An arginine on one of the target's helices offers a binder two kinds of surface: a positive tip for a salt bridge, and a long stem for a nonpolar side chain to lie against. Beside it runs a valine-rich strand with backbone groups free to pair. The target is PulF, a type II secretory pathway component from Rhodobacterales, and the sequence used here may be a single domain of it.

Target sequence: MTEEKKPKRPQQVFTLVIEVGRCAGDGLPKGATGAALMCYASGVDEAEAVRETVALLKTADMAPLDVSGYGTLEERLANGDEIDAEERALMQRALAENSVVVAQVTPFYD

The starting binder is a 67-residue miniprotein: RRIDLRGRSLSEIIRILRELAEEEGYEFIMILRREEEEDEEREVLNIEIILRGPNGEEIDVRIRRLN

A model of the two together, with the target as the first chain:
């Protein structure tokens, strides 16, 4: 069915930091009150990338509480971020596989 | 290094691998992807956990969970 009156924007990879609380089965260390997750996720815009990331984290028994967006790969480069080959590969994997890559977990302790 | 994960729950596998990464100084990378099985009309959560050591060692654990 043709719905061509609305052009679709291409997918981009976004960098997000998701704050999670505690849930049974979340796999976080004992004593931690939560964690910050640095994630790469694809979307046509940041809102879509956020929605998909939150949904997947919930499916994985985590408790997302807050989201900070850090932009696309292009925006981060324009801001002077140094993004090495390993990080770029993970970002490309998120885009190519339509997956959410959690590249860093930083637990919180009171 | 060999780790036997058979028979363990998802949360236990995540905890074991996170603890190993923390103790050994390995990077912990977790990749989440949803897929739908056509003939069963159920969603599957694919979880891949990669631990990457300082010497280029890599542990790659793949888990499928039915929702």
């Amino acid at each position: 069915m043709t719905e061509e009156k609305k052009p679709k924007r291409p997918q981009q990879v976004f960098t997000l930091v998701i704050e999670v609380g505690r849930c049974a089965g979340d796999g976080l260390p004992k004593g931690a009150t939560g964690a910050a997750l640095m994630c790469y996720a694809s979307g046509v815009d940041e809102a879509e990338a956020v929605r998909e990331t939150v949904a997947l984290l919930k499916t994985a028994d985590m408790a997302p509480l807050d989201v900070s967006g850090y932009g696309t790969l292009e925006e981060r480069l324009a801001n002077g971020d140094e993004i090495d080959a390993e990080e770029r590969a993970l970002m490309q994997r998120a885009l190519a596989e339509n997956s959410v890559v959690v590249a860093q977990v930083t637990p919180f302790y009171d | 290094r060999r780790i036997d994960l058979r028979g363990r729950s998802l949360s236990e596998i995540i905890r074991i691998l996170r603890e190993l990464a923390e103790e050994e100084g390995y990077e912990f990378i977790m990749i989440l992807r949803r897929e739908e099985e056509e003939d069963e009309e159920r969603e599957v959560l694919n979880i891949e956990i990669i631990l990457r050591g300082p010497n280029g060692e890599e542990i790659d654990v793949r888990i499928r969970r039915l929702n």

The binder's first strand pairs with the target's, with backbone hydrogen bonds from binder M30 and L32 to target V102 and V100. The arginine, target R93, sits alongside, and the binder's first helix meets a target loop around G27. All structures and binding outcomes here come from computation, and none has been measured. Each design makes one substitution in the parent sequence, meaning the best binder up to that point.

What does L45->G do in the binder's second strand?

Prediction: It is expected to reduce affinity sharply. L45 rests against target T59 and A60 at the end of a helix, and with glycine there the binder can no longer be placed reliably on the target. Glycine removes the nonpolar cover and makes a strand floppier, and either could contribute. Leucine stays.

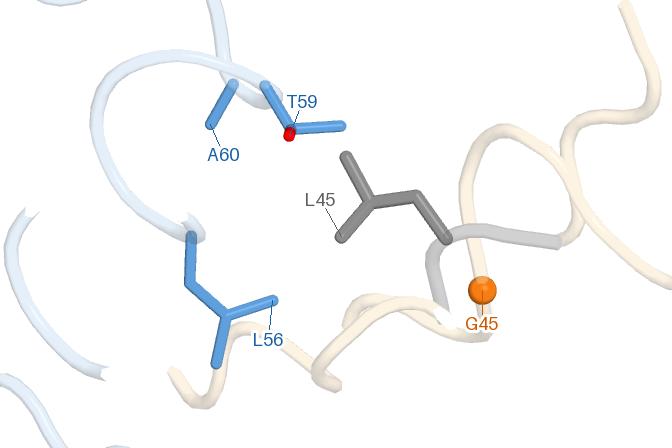
L45->G near target L56, T59 and A60, with the variant laid onto the parent's pose, the old side chain in gray, the new residue in orange and target residues in blue. These views use one predicted model apiece and draw its polar contacts as dashes; the text goes by what most predictions agree on, which may be fewer bonds.

How does R65->L fare in the third strand?

Prediction: Binding is predicted to weaken. Binder R65 forms a salt bridge with target D61 and a hydrogen bond to the backbone of T59. Leucine can make neither and finds no lasting partner, while binder L32 also loses touch with target A60. This spot appears to suit a long, positive hydrogen-bond donor, and the parent keeps its arginine.

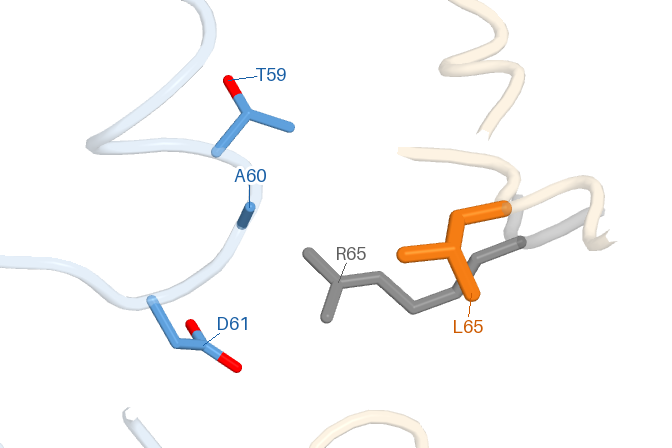
R65->L beside target T59, A60 and D61.

What happens with I31->R, in the first strand?

Prediction: The substitution is predicted to destabilize the complex severely. Binder I31 nestles against target R93 and V101, whereas the arginine design has no dependable binding pose. A likely reason is that it forces a long, positive side chain into a snug space next to the target's own arginine. It is not kept.

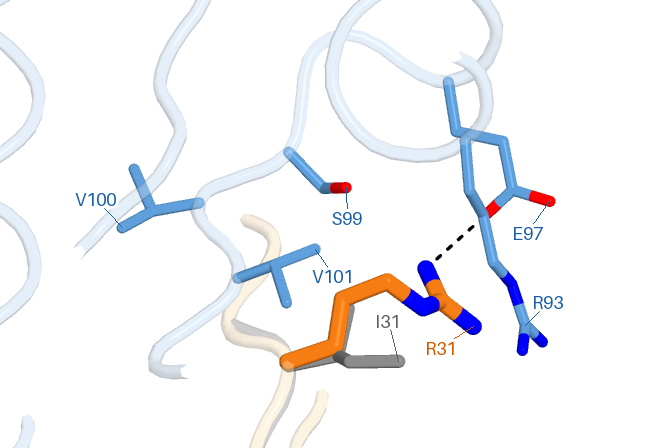
I31->R among target R93, E97, S99, V100 and V101.

Does I14->V, in the first helix, make a difference?

Prediction: Expected affinity is about the same. Valine is one carbon smaller than isoleucine but still reaches target G27, so that carbon seems dispensable against this loop. With no clear gain, the parent sequence keeps I14.

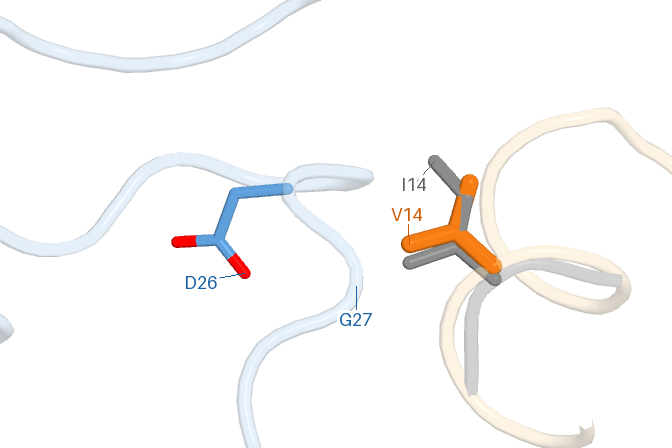
I14->V next to target D26 and G27.

What is the effect of I29->N, back in the first strand?

Prediction: It is predicted to weaken binding greatly. Binder I29 lies against target L90. Asparagine still touches L90 and even adds a hydrogen bond to the backbone of A103. That bond probably cannot repay the cost of taking a polar amide out of water and setting it against a leucine, and asparagine is also less at home in a strand. I29 remains.

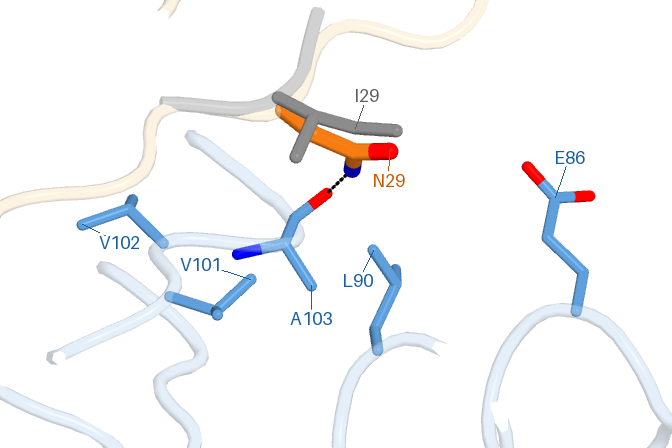
I29->N with target E86, L90, V101, V102 and A103.

What about E41->D, in the second strand?

Prediction: The modelled complex is about as stable as before. Neither glutamate nor aspartate makes a persistent contact with the target, and the charge is the same, so the interface has little to respond to. The parent sequence is unchanged.

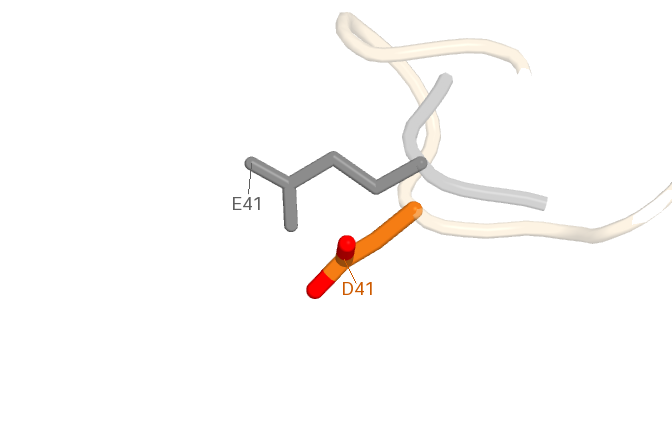
E41->D, with no target residue close enough to draw.

How does the first strand take I31->V?

Prediction: Binding is predicted to hold roughly steady. Valine touches target R93 and V101 just as isoleucine does. Both are nonpolar and branch at the beta carbon, the first atom of the side chain, a shape well suited to strands. Valine is tolerated but is not carried forward.

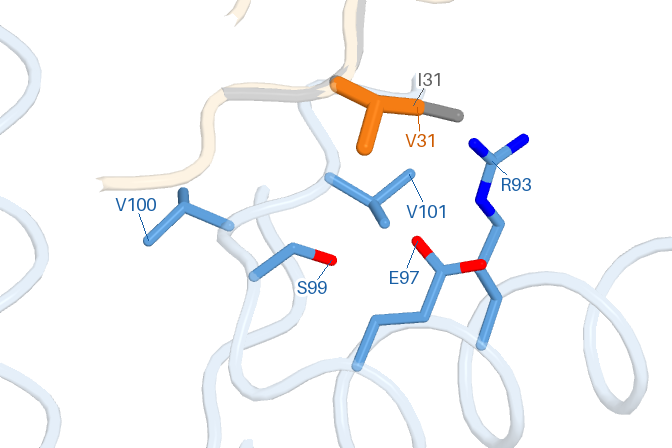
I31->V facing target R93 and V101.

And I31->L, at the same position?

Prediction: This one is expected to reduce affinity. Leucine also reaches target R93 and V101, but farther along the strand, binder R34 loses its contact with target L56. Leucine has the same atoms as isoleucine and branches one carbon farther out. Together with the valine and arginine results, this suggests that position 31 needs beta branching as well as nonpolar character. Isoleucine stays.

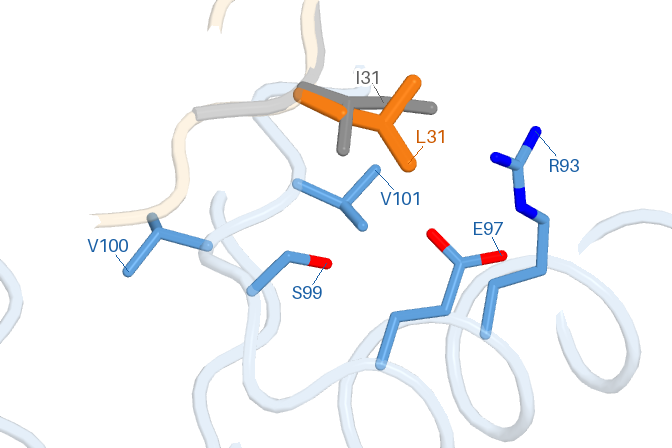
I31->L facing target R93 and V101.

What does R34->M do, farther along that strand?

Prediction: It is predicted to strengthen binding. Binder R34 forms a salt bridge with target E52 and leans on L56. Methionine gives up the bridge, keeps L56 and adds T59, while neighboring binder R33 loses its contact with target E97. A slim, flexible, uncharged side chain seems to fit this helix face well enough to outweigh an ion pair, which is often worth little when exposed to water. The M34 design becomes the parent sequence.

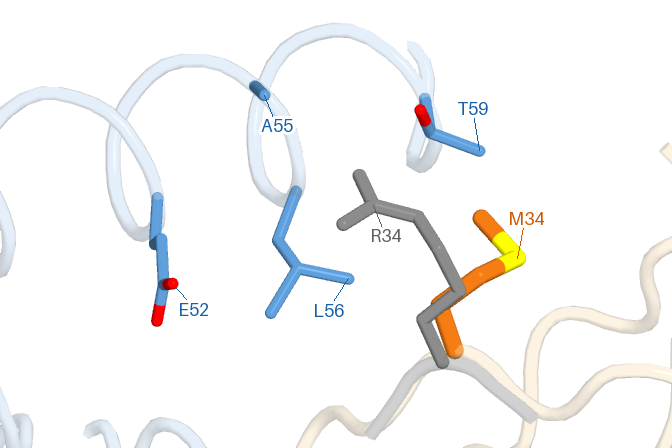
R34->M along target E52, A55, L56 and T59.

How does S11->G play out in the first helix?

Prediction: The substitution is expected to enhance affinity. Binder S11 sits against target G25, while glycine only grazes G25, D26 and G27. The new contacts appear nearby, where binder L10 now meets target A60 and binder R15 meets target G27. Glycine is normally costly in a helix, but removing the side chain may let this one settle closer to the target. G11 joins M34 in the parent sequence.

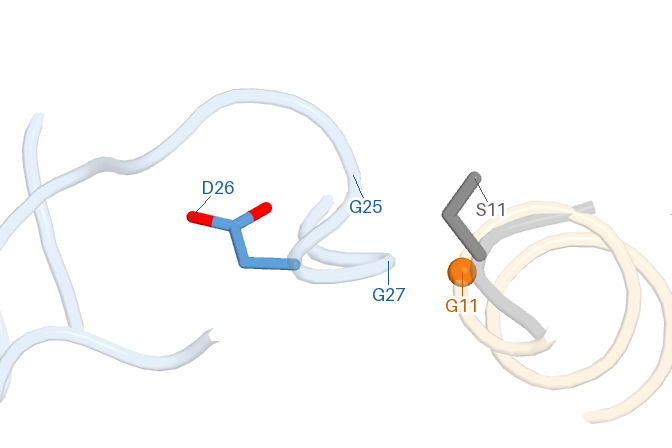
S11->G opposite target G25, D26 and G27.

What follows from M34->Y in the new parent?

Prediction: The complex is predicted to be destabilized. Tyrosine keeps methionine's contacts with target L56 and T59, and adds hydrogen bonds to T59 and the backbone of A55. The contacts alone do not explain the result. Perhaps a broad, rigid ring adapts to the helix less well than methionine does, and the new bonds merely replace ones to water. M34 is retained.

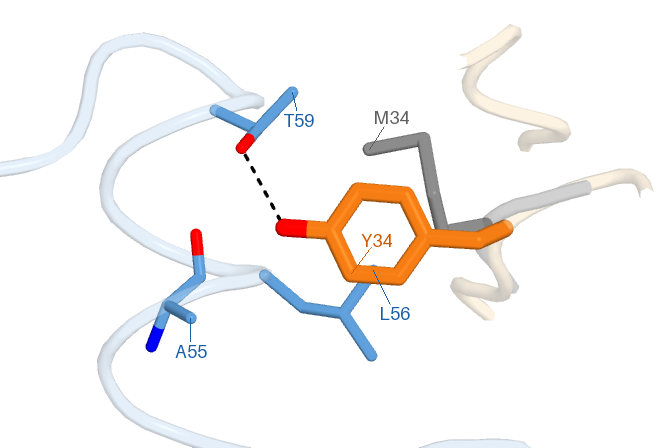
M34->Y beside target A55, L56 and T59.

Does R42->E, in the second strand, change anything?

Prediction: No appreciable change in affinity is expected. The charge is reversed, but neither side chain engages the target in a sustained way. Like position 41, this one seems to lie outside the interface. The parent keeps R42.

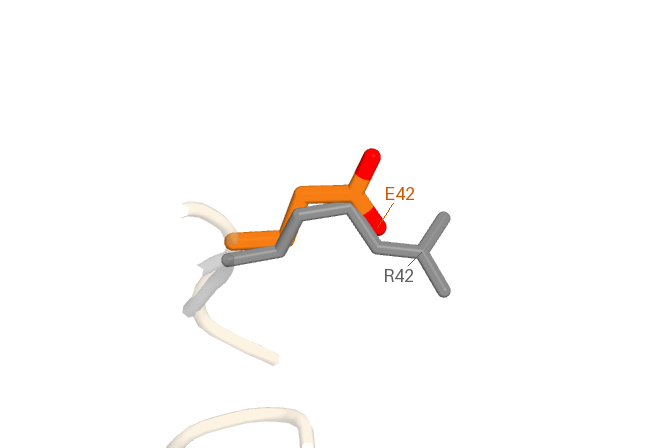
R42->E, with no target residue near enough to be shown.

What comes of F28->R, near the start of the first strand?

Prediction: A large loss of binding strength is predicted. The ring of binder F28 covers target V105, whereas arginine only brushes A103 and V105. The binder's helix contacts change too, as R15 loses target G27 and R18 gains a hydrogen bond to that glycine's backbone. A charged, flexible chain is probably a poor replacement for a broad nonpolar surface over valine. F28 stays.

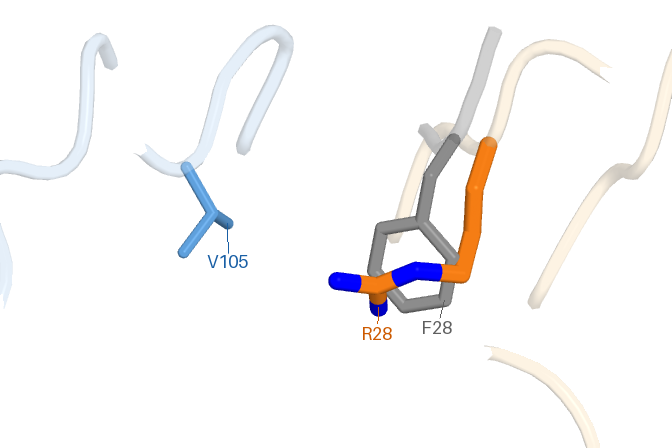
F28->R next to target V105.

How does R15->L fare in the first helix?

Prediction: It is predicted to leave the stability of the complex essentially unchanged. Leucine touches target G27 as arginine does, which suggests that this contact needs no charge. Binder R18 picks up a hydrogen bond to the backbone of target V105, without evident benefit. The parent keeps R15.

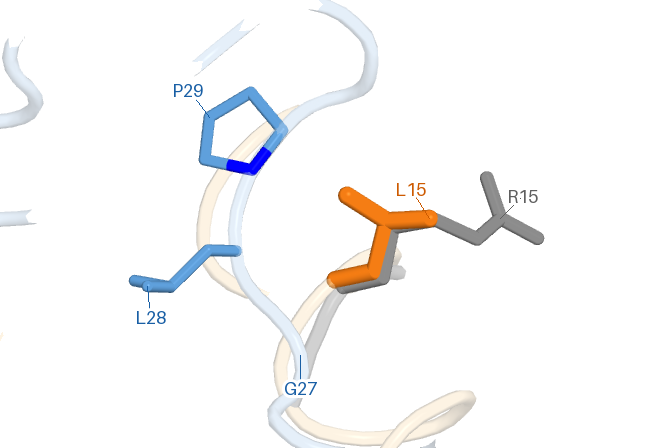
R15->L by target G27, L28 and P29.

What does E27->K do in the first strand?

Prediction: Affinity is expected to stay much as it is. Binder E27 sits close to target E86, one negative charge near another. Lysine lies against E86 and forms a salt bridge with it, which looks like an obvious repair. Water may screen these charges enough that neither the repulsion nor the attraction counts for much. Lysine is not adopted.

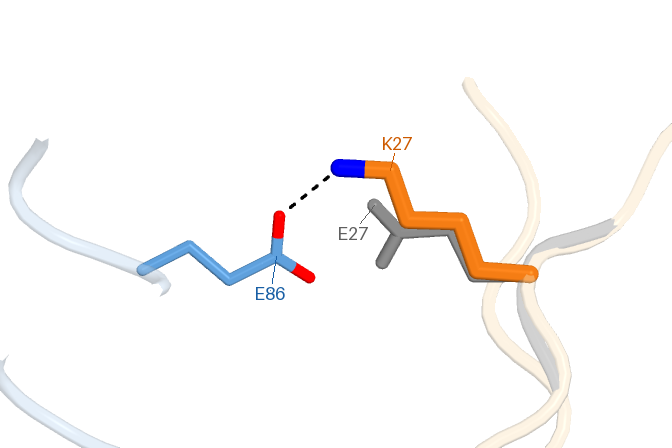
E27->K near target E86.

And what of E27->F?

Prediction: Again, binding is predicted to be about the same. Phenylalanine removes the like-charge pairing with target E86 and makes no consistent contact of its own. Since negative, positive and aromatic side chains all fare similarly, position 27 appears to contribute little. E27 remains.

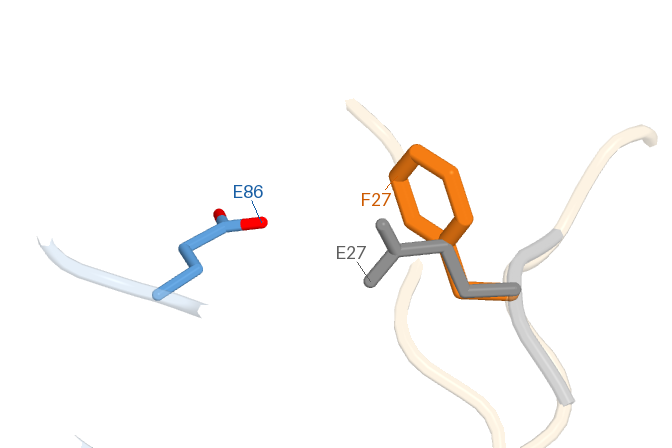
E27->F near target E86.

What is the effect of R52->K, in the second strand?

Prediction: It is expected neither to enhance nor to reduce affinity noticeably. Lysine preserves the salt bridge that binder R52 makes with target E86, so either positive group seems to serve. The charge is never removed here, which leaves the value of the bridge itself unknown. The parent keeps R52.

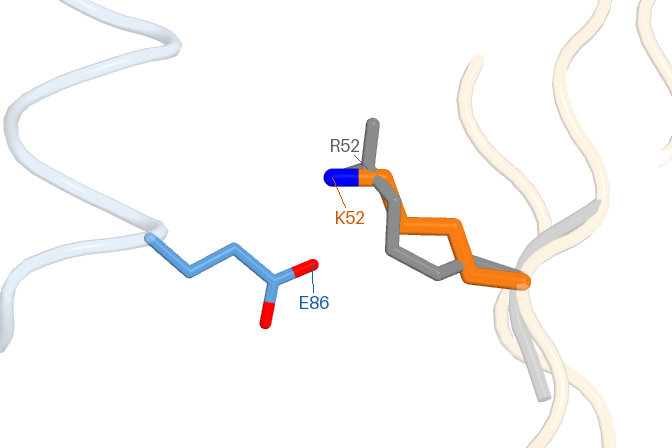
R52->K with target E86.

The best design overall carries S11->G/R34->M. It is predicted to bind much more strongly than the starting binder, and its interface is modelled with confidence.

Final sequence: RRIDLRGRSLGEIIRILRELAEEEGYEFIMILRMEEEEDEEREVLNIEIILRGPNGEEIDVRIRRLN

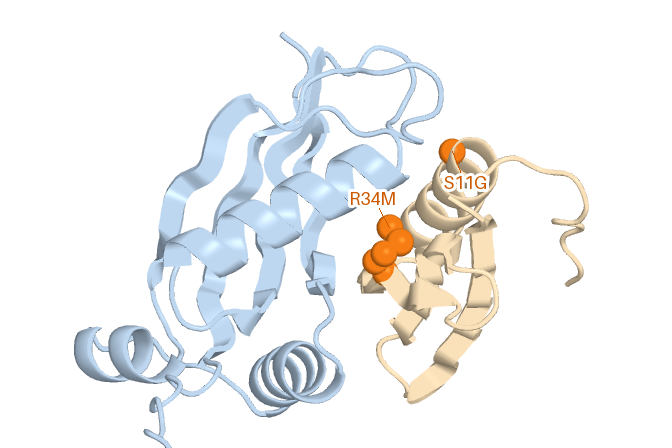
The whole final complex, with the target in pale blue, the binder in pale orange and the substituted positions, G11 and M34, as orange spheres.

For this target, the predictions favor a binder strand paired with target V100 and V102 and lined with nonpolar side chains. Binder position 28 does best with phenylalanine over target V105, and position 29 with isoleucine against L90. Position 31 calls for beta-branched isoleucine or valine against R93 and V101. On the target helix bearing L56, T59 and A60, the preferred cover is a flexible methionine at binder position 34 and a leucine at 45.

Around that core, the predictions favor glycine at binder position 11, facing the target's G25 to G27 loop, and arginine at 65, reaching target D61 and the T59 backbone. Binder E48 and R52 keep salt bridges to target R93 and E86, though their worth is untested. Binder positions 14, 15, 27, 41, 42 and 52 tolerate the substitutions tried.

The changes to avoid are arginine at binder position 28 or 31, asparagine at 29, glycine at 45 and, less severely, leucine at 31 or 65 and tyrosine at 34. An added hydrogen bond or salt bridge is no guarantee of better predicted binding here, where a close nonpolar fit appears to matter more.